Target, a bacterial DUF7689 domain-containing protein: MESLVEVFGGLDYEPCGNNGLESGFEKIALYERDGRFEHAALQTSTGRWRSKMGEGPVIEHPSPESLADGMYGNPTILMRRRRG

Starting nanobody (VHH): QVQLQESGGGLVQAGSSLRLACAATGSVSDLLVSGWYRQAPGKQRGMVAIIDANGVTDYADSVKGRFTISRDNAKNTVYLQMNSLKPEDTATYYCHALYLEEDGGEPFLASYWGQGTQVTVSS

Residues are numbered sequentially along each chain, without an antibody numbering scheme. The site had two parts. The binder's CDR1 and CDR2 rested on a helical segment spanning target Ser3 to Leu11, while CDR3 lay along strands bearing target Ala40 to Thr44 and Arg50 to Met53. All structures and outcomes reported here were computed, and no affinity was measured. Each variant was built on, and compared with, the incumbent, the best design up to that point.

## Variant 1: Ala53Ser

With Ala53Ser in CDR2, modelled binding moved neither up nor down. Both side chains only grazed target Leu11, so the added hydroxyl apparently had little to act on. The starting design remained the incumbent.

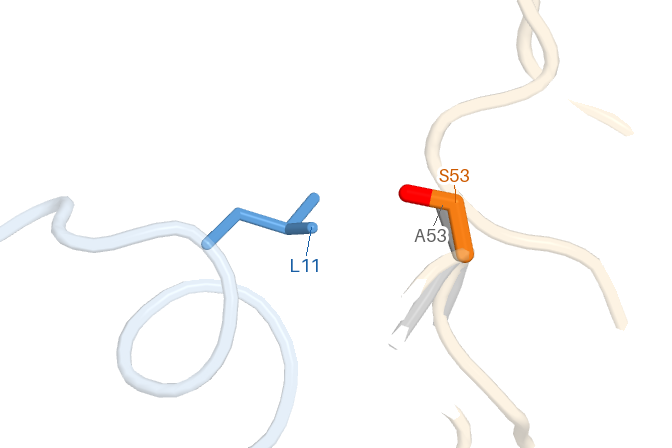
Ala53Ser beside target Leu11, with the old side chain in gray, the new one in orange and target residues in blue. These views use one predicted model apiece and draw its polar contacts as dashes; a bond that most other predictions lack is treated as absent in the text.

## Variant 2: Leu109Phe

Under Leu109Phe in CDR3, predicted binding was severely impaired. The leucine had packed against target Ile28, Ala40, Ala41 and Leu42, its backbone hydrogen-bonded to target Lys52. With phenylalanine, no reliable complex emerged, suggesting that the ring did not fit.

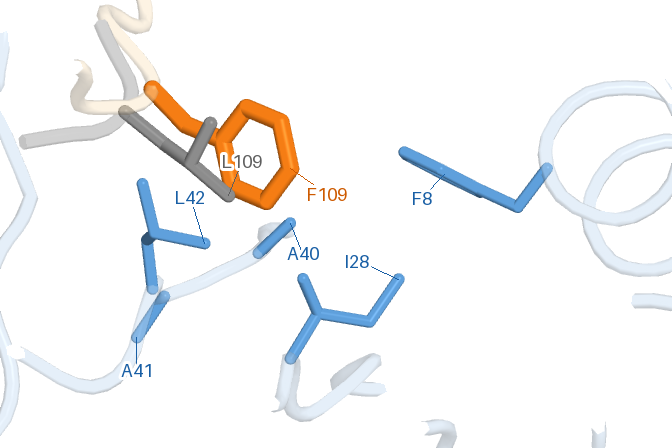
Leu109Phe with target Phe8, Ile28, Ala40, Ala41 and Leu42.

## Variant 3: Val33Arg, Pro107Gln, Leu109His

The predicted effect of Val33Arg, Pro107Gln and Leu109His on affinity was strongly detrimental, and the binder could not be placed with confidence. Polar groups replaced hydrophobic ones, including the CDR1 valine against target Val7 and Phe8. Burying them may have been costly, although no single mutation could be blamed.

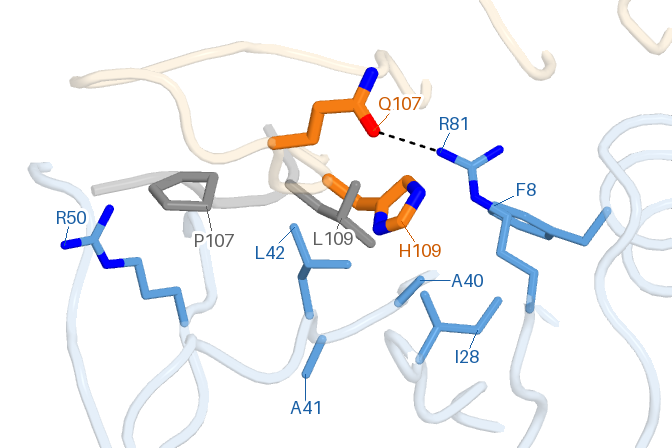
Leu109His and Pro107Gln near target Ile28, Ala40, Leu42 and Arg50.

## Variant 4: Leu109Ala

According to the model, Leu109Ala likely enhanced binding, and it became the incumbent. Alanine gave up target Ile28 but retained the other contacts and added a backbone hydrogen bond to target Arg50. Nearby, binder Leu100 reached target Leu42, and binder Glu106 bonded to target Ser45, while binder Pro107 lost its hold on target Leu42 and Arg50. The smaller side chain probably let CDR3 settle closer to the strand.

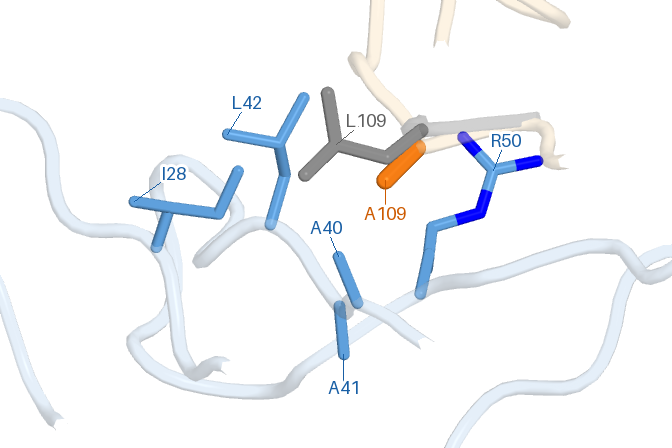
Leu109Ala with target Ile28, Ala40, Ala41, Leu42 and Arg50.

## Variant 5: Asp58Ala, Asp103Glu, Phe108Leu

The variant with Asp58Ala, Asp103Glu and Phe108Leu was predicted to bind more tightly, and all three were carried forward. In CDR2, Ala58 gave up a hydrogen bond to target Ser3 but removed a negative charge near target Glu6. In CDR3, Glu103 kept the backbone bond to target Arg50 without the salt bridge, and Leu108 covered the same residues as phenylalanine. Binder Glu101 gained a salt bridge to target Lys52. Reduced repulsion may have helped, but no mutation was tested alone.

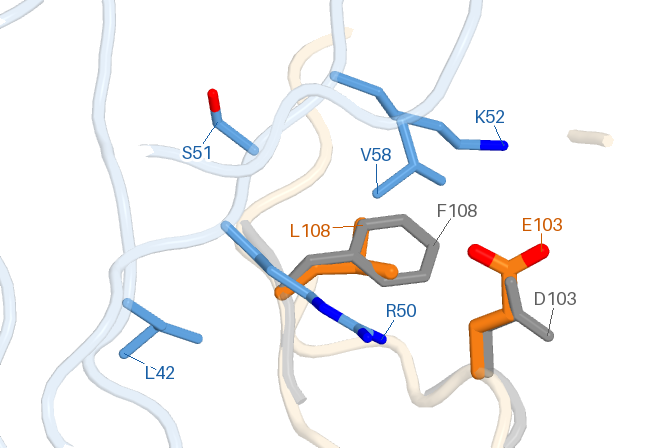
Phe108Leu and Asp103Glu with target Arg50, Ser51, Lys52 and Val58.

## Variant 6: Asp52Phe

The prediction for Asp52Phe was a sharp reduction in binding. The CDR2 aspartate had rested on target Val7, Gly10 and Leu11. Phenylalanine instead met target Val7 and Phe8, which binder Val33 lost, suggesting that the ring displaced its neighbour from the helix.

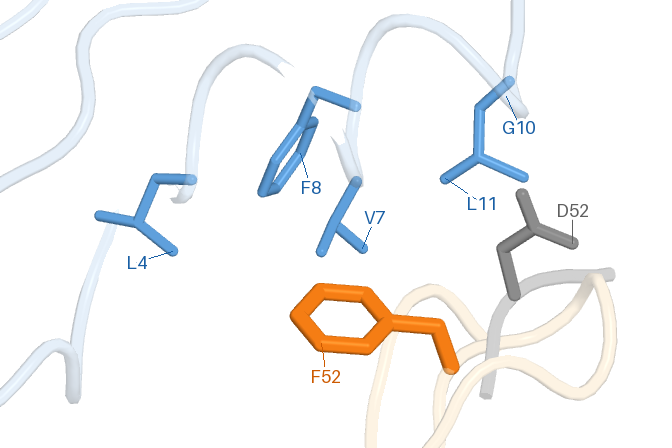
Asp52Phe with target Val7, Phe8, Gly10 and Leu11.

## Variant 7: Pro107Trp

After Pro107Trp, modelled binding moved downward. Proline had packed on target Thr44, whereas tryptophan only brushed the surface, and binder Ala109 lost target Leu42. The large ring apparently found no seat, and proline's restraint on the loop may have been missed.

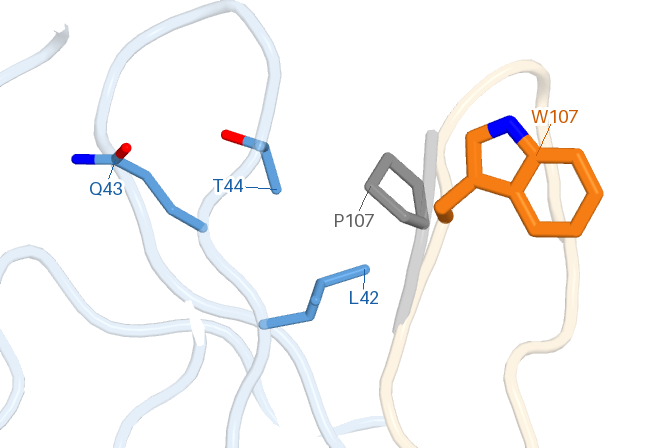
Pro107Trp with target Leu42, Gln43 and Thr44.

## Variant 8: Asp30Arg, Asp52Ala, Pro107Arg

Under Asp30Arg, Asp52Ala and Pro107Arg, predicted binding was impaired. Binder Arg107 formed a salt bridge with target Glu26 but approached target Arg83, and binder Arg30, at a previously unengaged CDR1 position, lay near target Arg81. Binder Ala52 no longer reached target Gly10. Repulsion and lost packing may have outweighed the new ion pair.

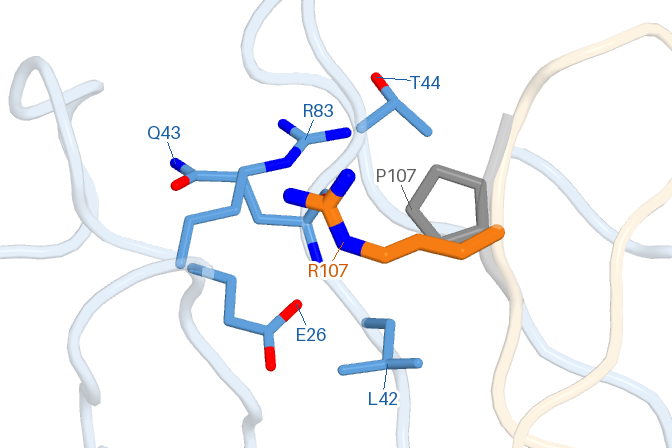
Pro107Arg with target Glu26, Leu42, Gln43 and Arg83.

## Variant 9: Asp30Arg, Asn54Arg, Pro107Arg

The expected effect of Asp30Arg, Asn54Arg and Pro107Arg on affinity was detrimental. Binder Arg54 kept asparagine's hydrogen bond to target Gly10 and added a salt bridge to target Asp12. Binder Arg30 made no lasting contact, while Arg107 again lay near target Glu26 and Arg83. Suspicion fell on the two mutations shared with variant 8, though neither was isolated.

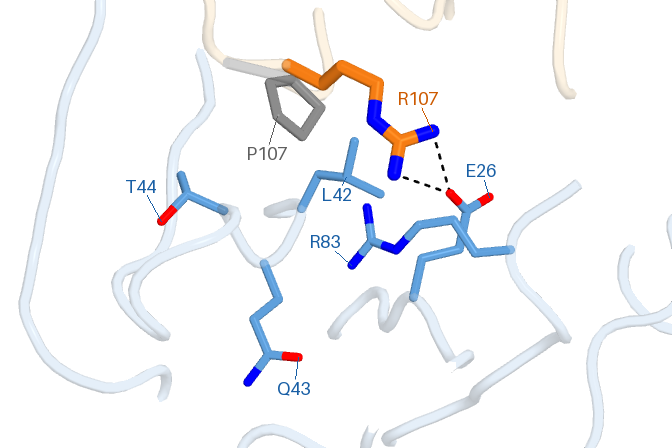
Pro107Arg with target Glu26, Leu42, Thr44 and Arg83.

## Variant 10: Asp52Ala, Ala53Ser, Asn54Arg

By the model's account, Asp52Ala, Ala53Ser and Asn54Arg together likely had no effect on binding, and they were not retained. Binder Ala52 and Arg54 both lost target Gly10, and Ser53 stayed peripheral. The arginine paired with target Asp12 but neared target Arg81, so gains and losses may have cancelled.

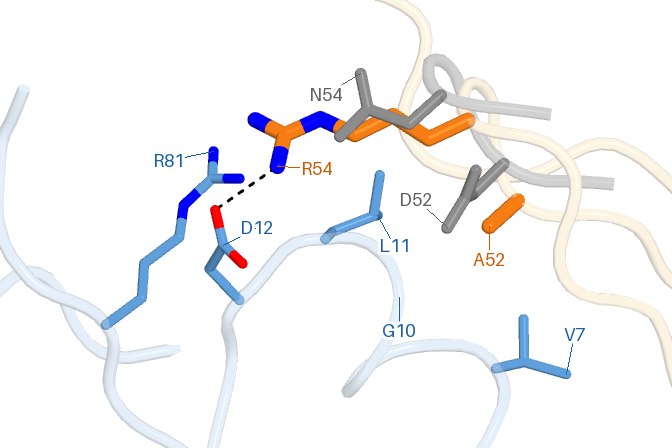
Asp52Ala and Asn54Arg with target Val7, Gly10, Leu11, Asp12 and Arg81.

## Variant 11: Val33Ile

The Val33Ile variant was predicted to bind much like the incumbent, which stayed in place. Isoleucine packed on target Val7 and Phe8 as valine had, its extra carbon finding no new partner.

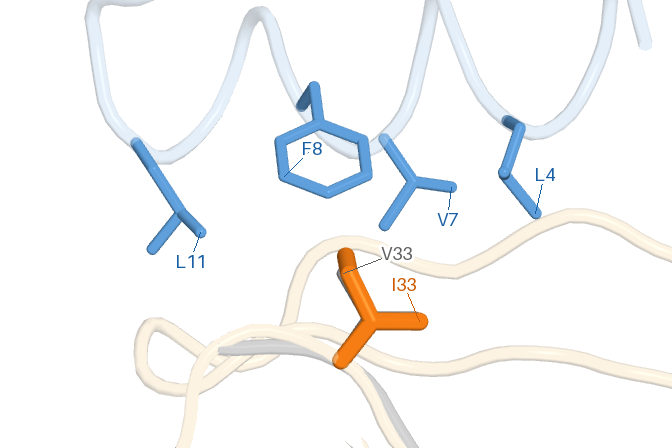
Val33Ile with target Leu4, Val7, Phe8 and Leu11.

## Variant 12: Ile50Arg

For Ile50Arg in CDR2, the model called for a steep loss of binding. Isoleucine had covered target Ser3, Leu4 and Val7, whereas arginine merely skimmed target Ser3 and Phe37. A long, charged side chain seemed ill suited to this largely nonpolar patch.

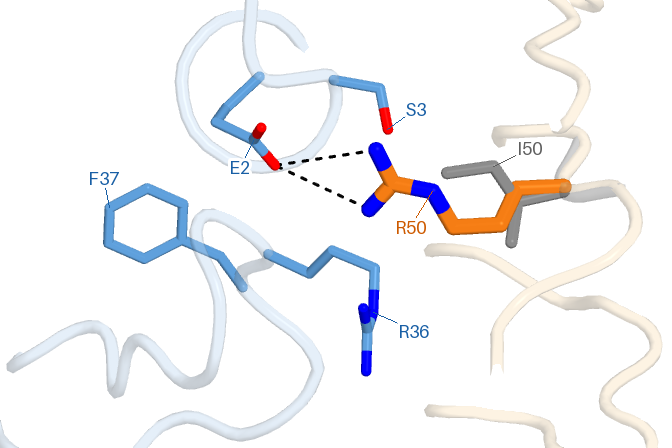
Ile50Arg with target Glu2, Ser3, Arg36 and Phe37, the old binder superposed on the new pose.

## Variant 13: Ile50Arg, Val56Pro, Tyr112Phe

With Ile50Arg, Val56Pro and Tyr112Phe, modelled binding moved far downward. The binder's new arginine bonded to target Ser3 and touched Leu4 but missed Val7. Binder Pro56 drew away from target Gly10, and binder Phe112 lacked tyrosine's hydrogen bond to target Lys52. Ile50Arg alone had produced a large decline, leaving the other mutations' costs uncertain.

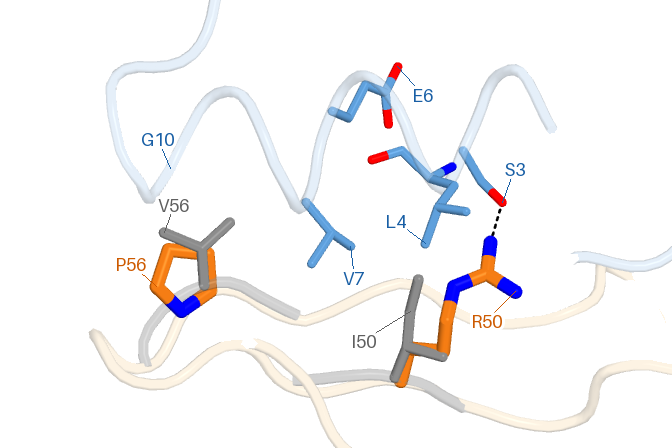
Ile50Arg and Val56Pro with target Ser3, Leu4, Val7 and Gly10.

## Variant 14: Leu100Ile

Under Leu100Ile in CDR3, predicted binding was preserved, and the incumbent stood. Both isomers packed on target Leu42, suggesting that this contact was insensitive to branching.

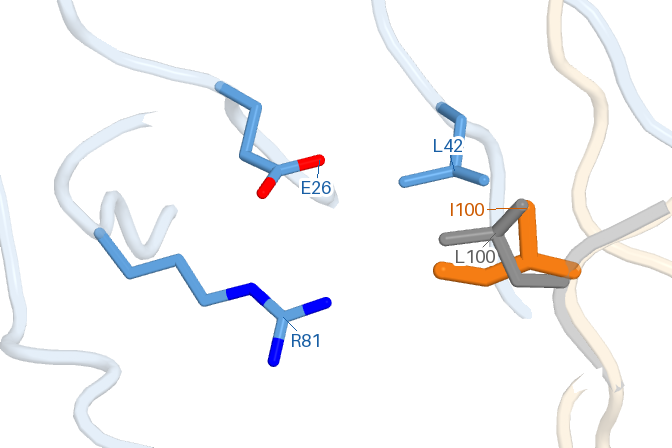
Leu100Ile with target Glu26, Leu42 and Arg81.

## Variant 15: Glu106Met

The computed effect of Glu106Met on affinity was detrimental. Glutamate had hydrogen-bonded to the backbone and side chain of target Ser45. Methionine still packed on target Thr44 and Arg50 and gained a backbone bond to the latter, but this apparently did not replace the polar anchor.

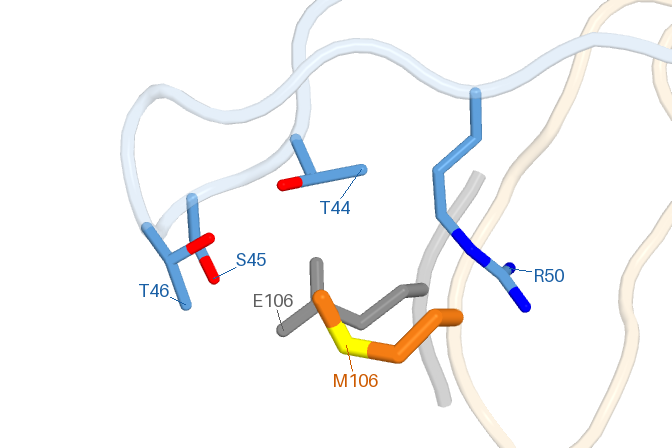
Glu106Met with target Thr44, Ser45, Thr46 and Arg50.

## Variant 16: Leu32Trp, Ala53Trp, Leu98Pro

In the model, Leu32Trp, Ala53Trp and Leu98Pro likely diminished binding greatly, leaving no dependable pose. Binder Leu32 and Ala53 had adjoined target Leu11, and binder Leu98 had packed on target Ala40. The tryptophans may have crowded the helix, or proline may have distorted the base of CDR3.

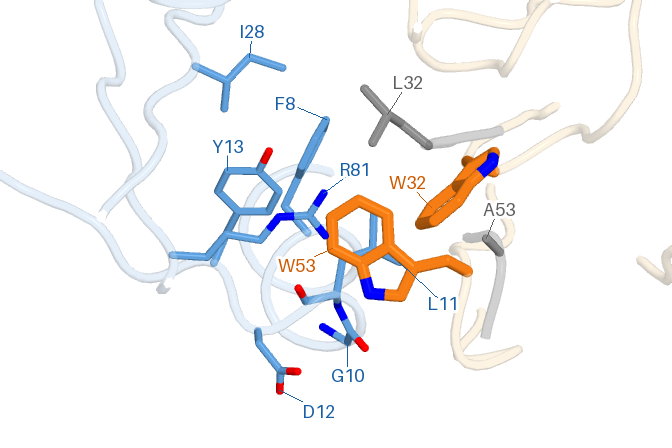
Ala53Trp and Leu32Trp near target Phe8, Leu11 and Tyr13, the variant superposed on the earlier design's pose.

## Variant 17: Leu32Pro, Leu100Met, Ala110Thr

The variant with Leu32Pro, Leu100Met and Ala110Thr was predicted to bind more loosely. The positions kept their respective target partners, Leu11, Leu42 and Lys52, and threonine added target Gly54. Binder Gln1 lost its bond to target Lys52, but the contacts did not clearly explain the decline.

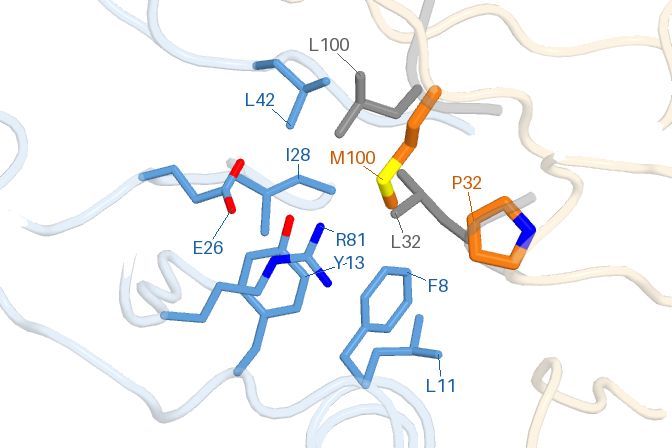
Leu100Met and Leu32Pro with target Phe8, Leu11, Ile28 and Leu42.

## Variant 18: Leu98Pro, Glu103Asp, Ala110Val

The prediction for Leu98Pro, Glu103Asp and Ala110Val was a drastic reduction in binding, with no credible docking. Binder Asp103 had been accommodated in earlier incumbents. Proline at 98, shared with variant 16, was a likelier cause, although valine could have crowded target Lys52.

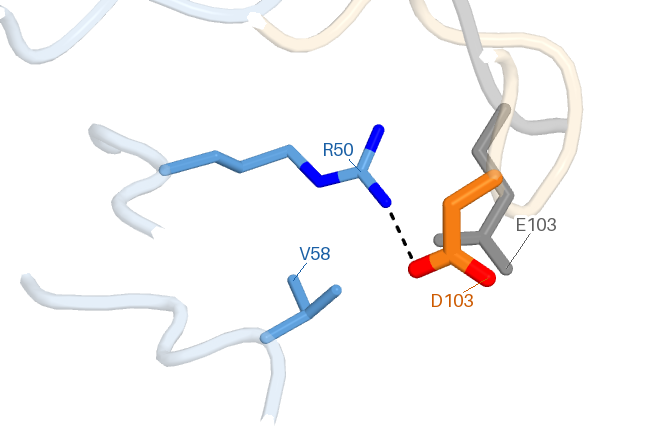
Glu103Asp with target Arg50 and Val58.

## Variant 19: Val33Thr, Leu100Tyr, Glu106Phe

After Val33Thr, Leu100Tyr and Glu106Phe, modelled binding moved downward. Binder Thr33 kept target Phe8 but lost Val7, and binder Tyr100 still met target Leu42. Binder Phe106 reached target Thr46 but, like methionine, forfeited the bonds to target Ser45, a plausible contributor.

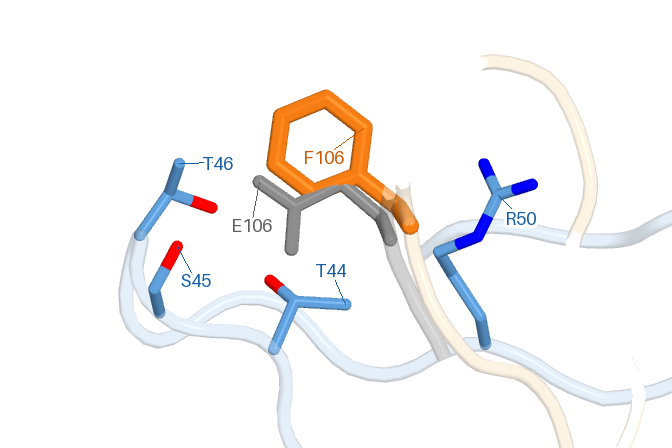
Glu106Phe with target Thr44, Ser45, Thr46 and Arg50.

## The resulting design

Variant 5 was the best design overall, differing from the start by Asp58Ala, Asp103Glu, Phe108Leu and Leu109Ala. Its interface was modelled with confidence, and it was predicted to bind better than the starting nanobody.

Final sequence: QVQLQESGGGLVQAGSSLRLACAATGSVSDLLVSGWYRQAPGKQRGMVAIIDANGVTAYADSVKGRFTISRDNAKNTVYLQMNSLKPEDTATYYCHALYLEEEGGEPLAASYWGQGTQVTVSS

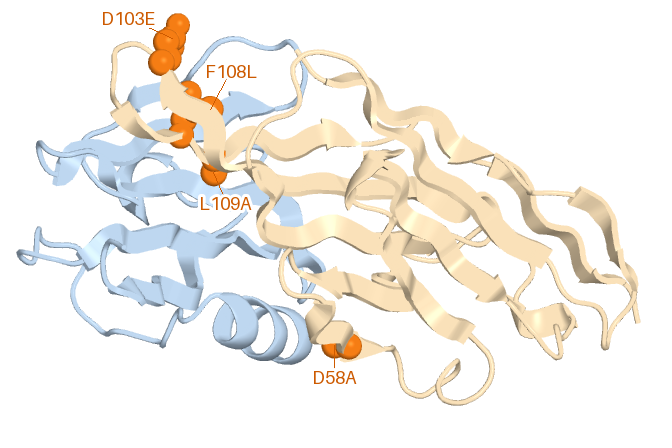
The final complex, with the target in pale blue, the binder in pale orange and the mutated side chains as orange spheres.

Along the target's strands, the predictions favored backbone pairing from binder residues 109 and 111, with alanine at 109 rather than leucine or a ring. They also favored glutamate at binder 106 to hydrogen-bond with target Ser45 and proline at 107 against target Thr44. Leucine or isoleucine served at binder 100 against target Leu42.

On the helix, the predictions favored aliphatic side chains, with isoleucine at binder 50 and valine or isoleucine at 33, alongside a compact residue at 52. Alanine at binder 58, near target Glu6, had support only in combination. The clearest things to avoid were arginine at binder 50 and phenylalanine at 52 or 109. Proline at binder 98 and added arginines near target Arg81 and Arg83 were also suspect, although neither was tested alone.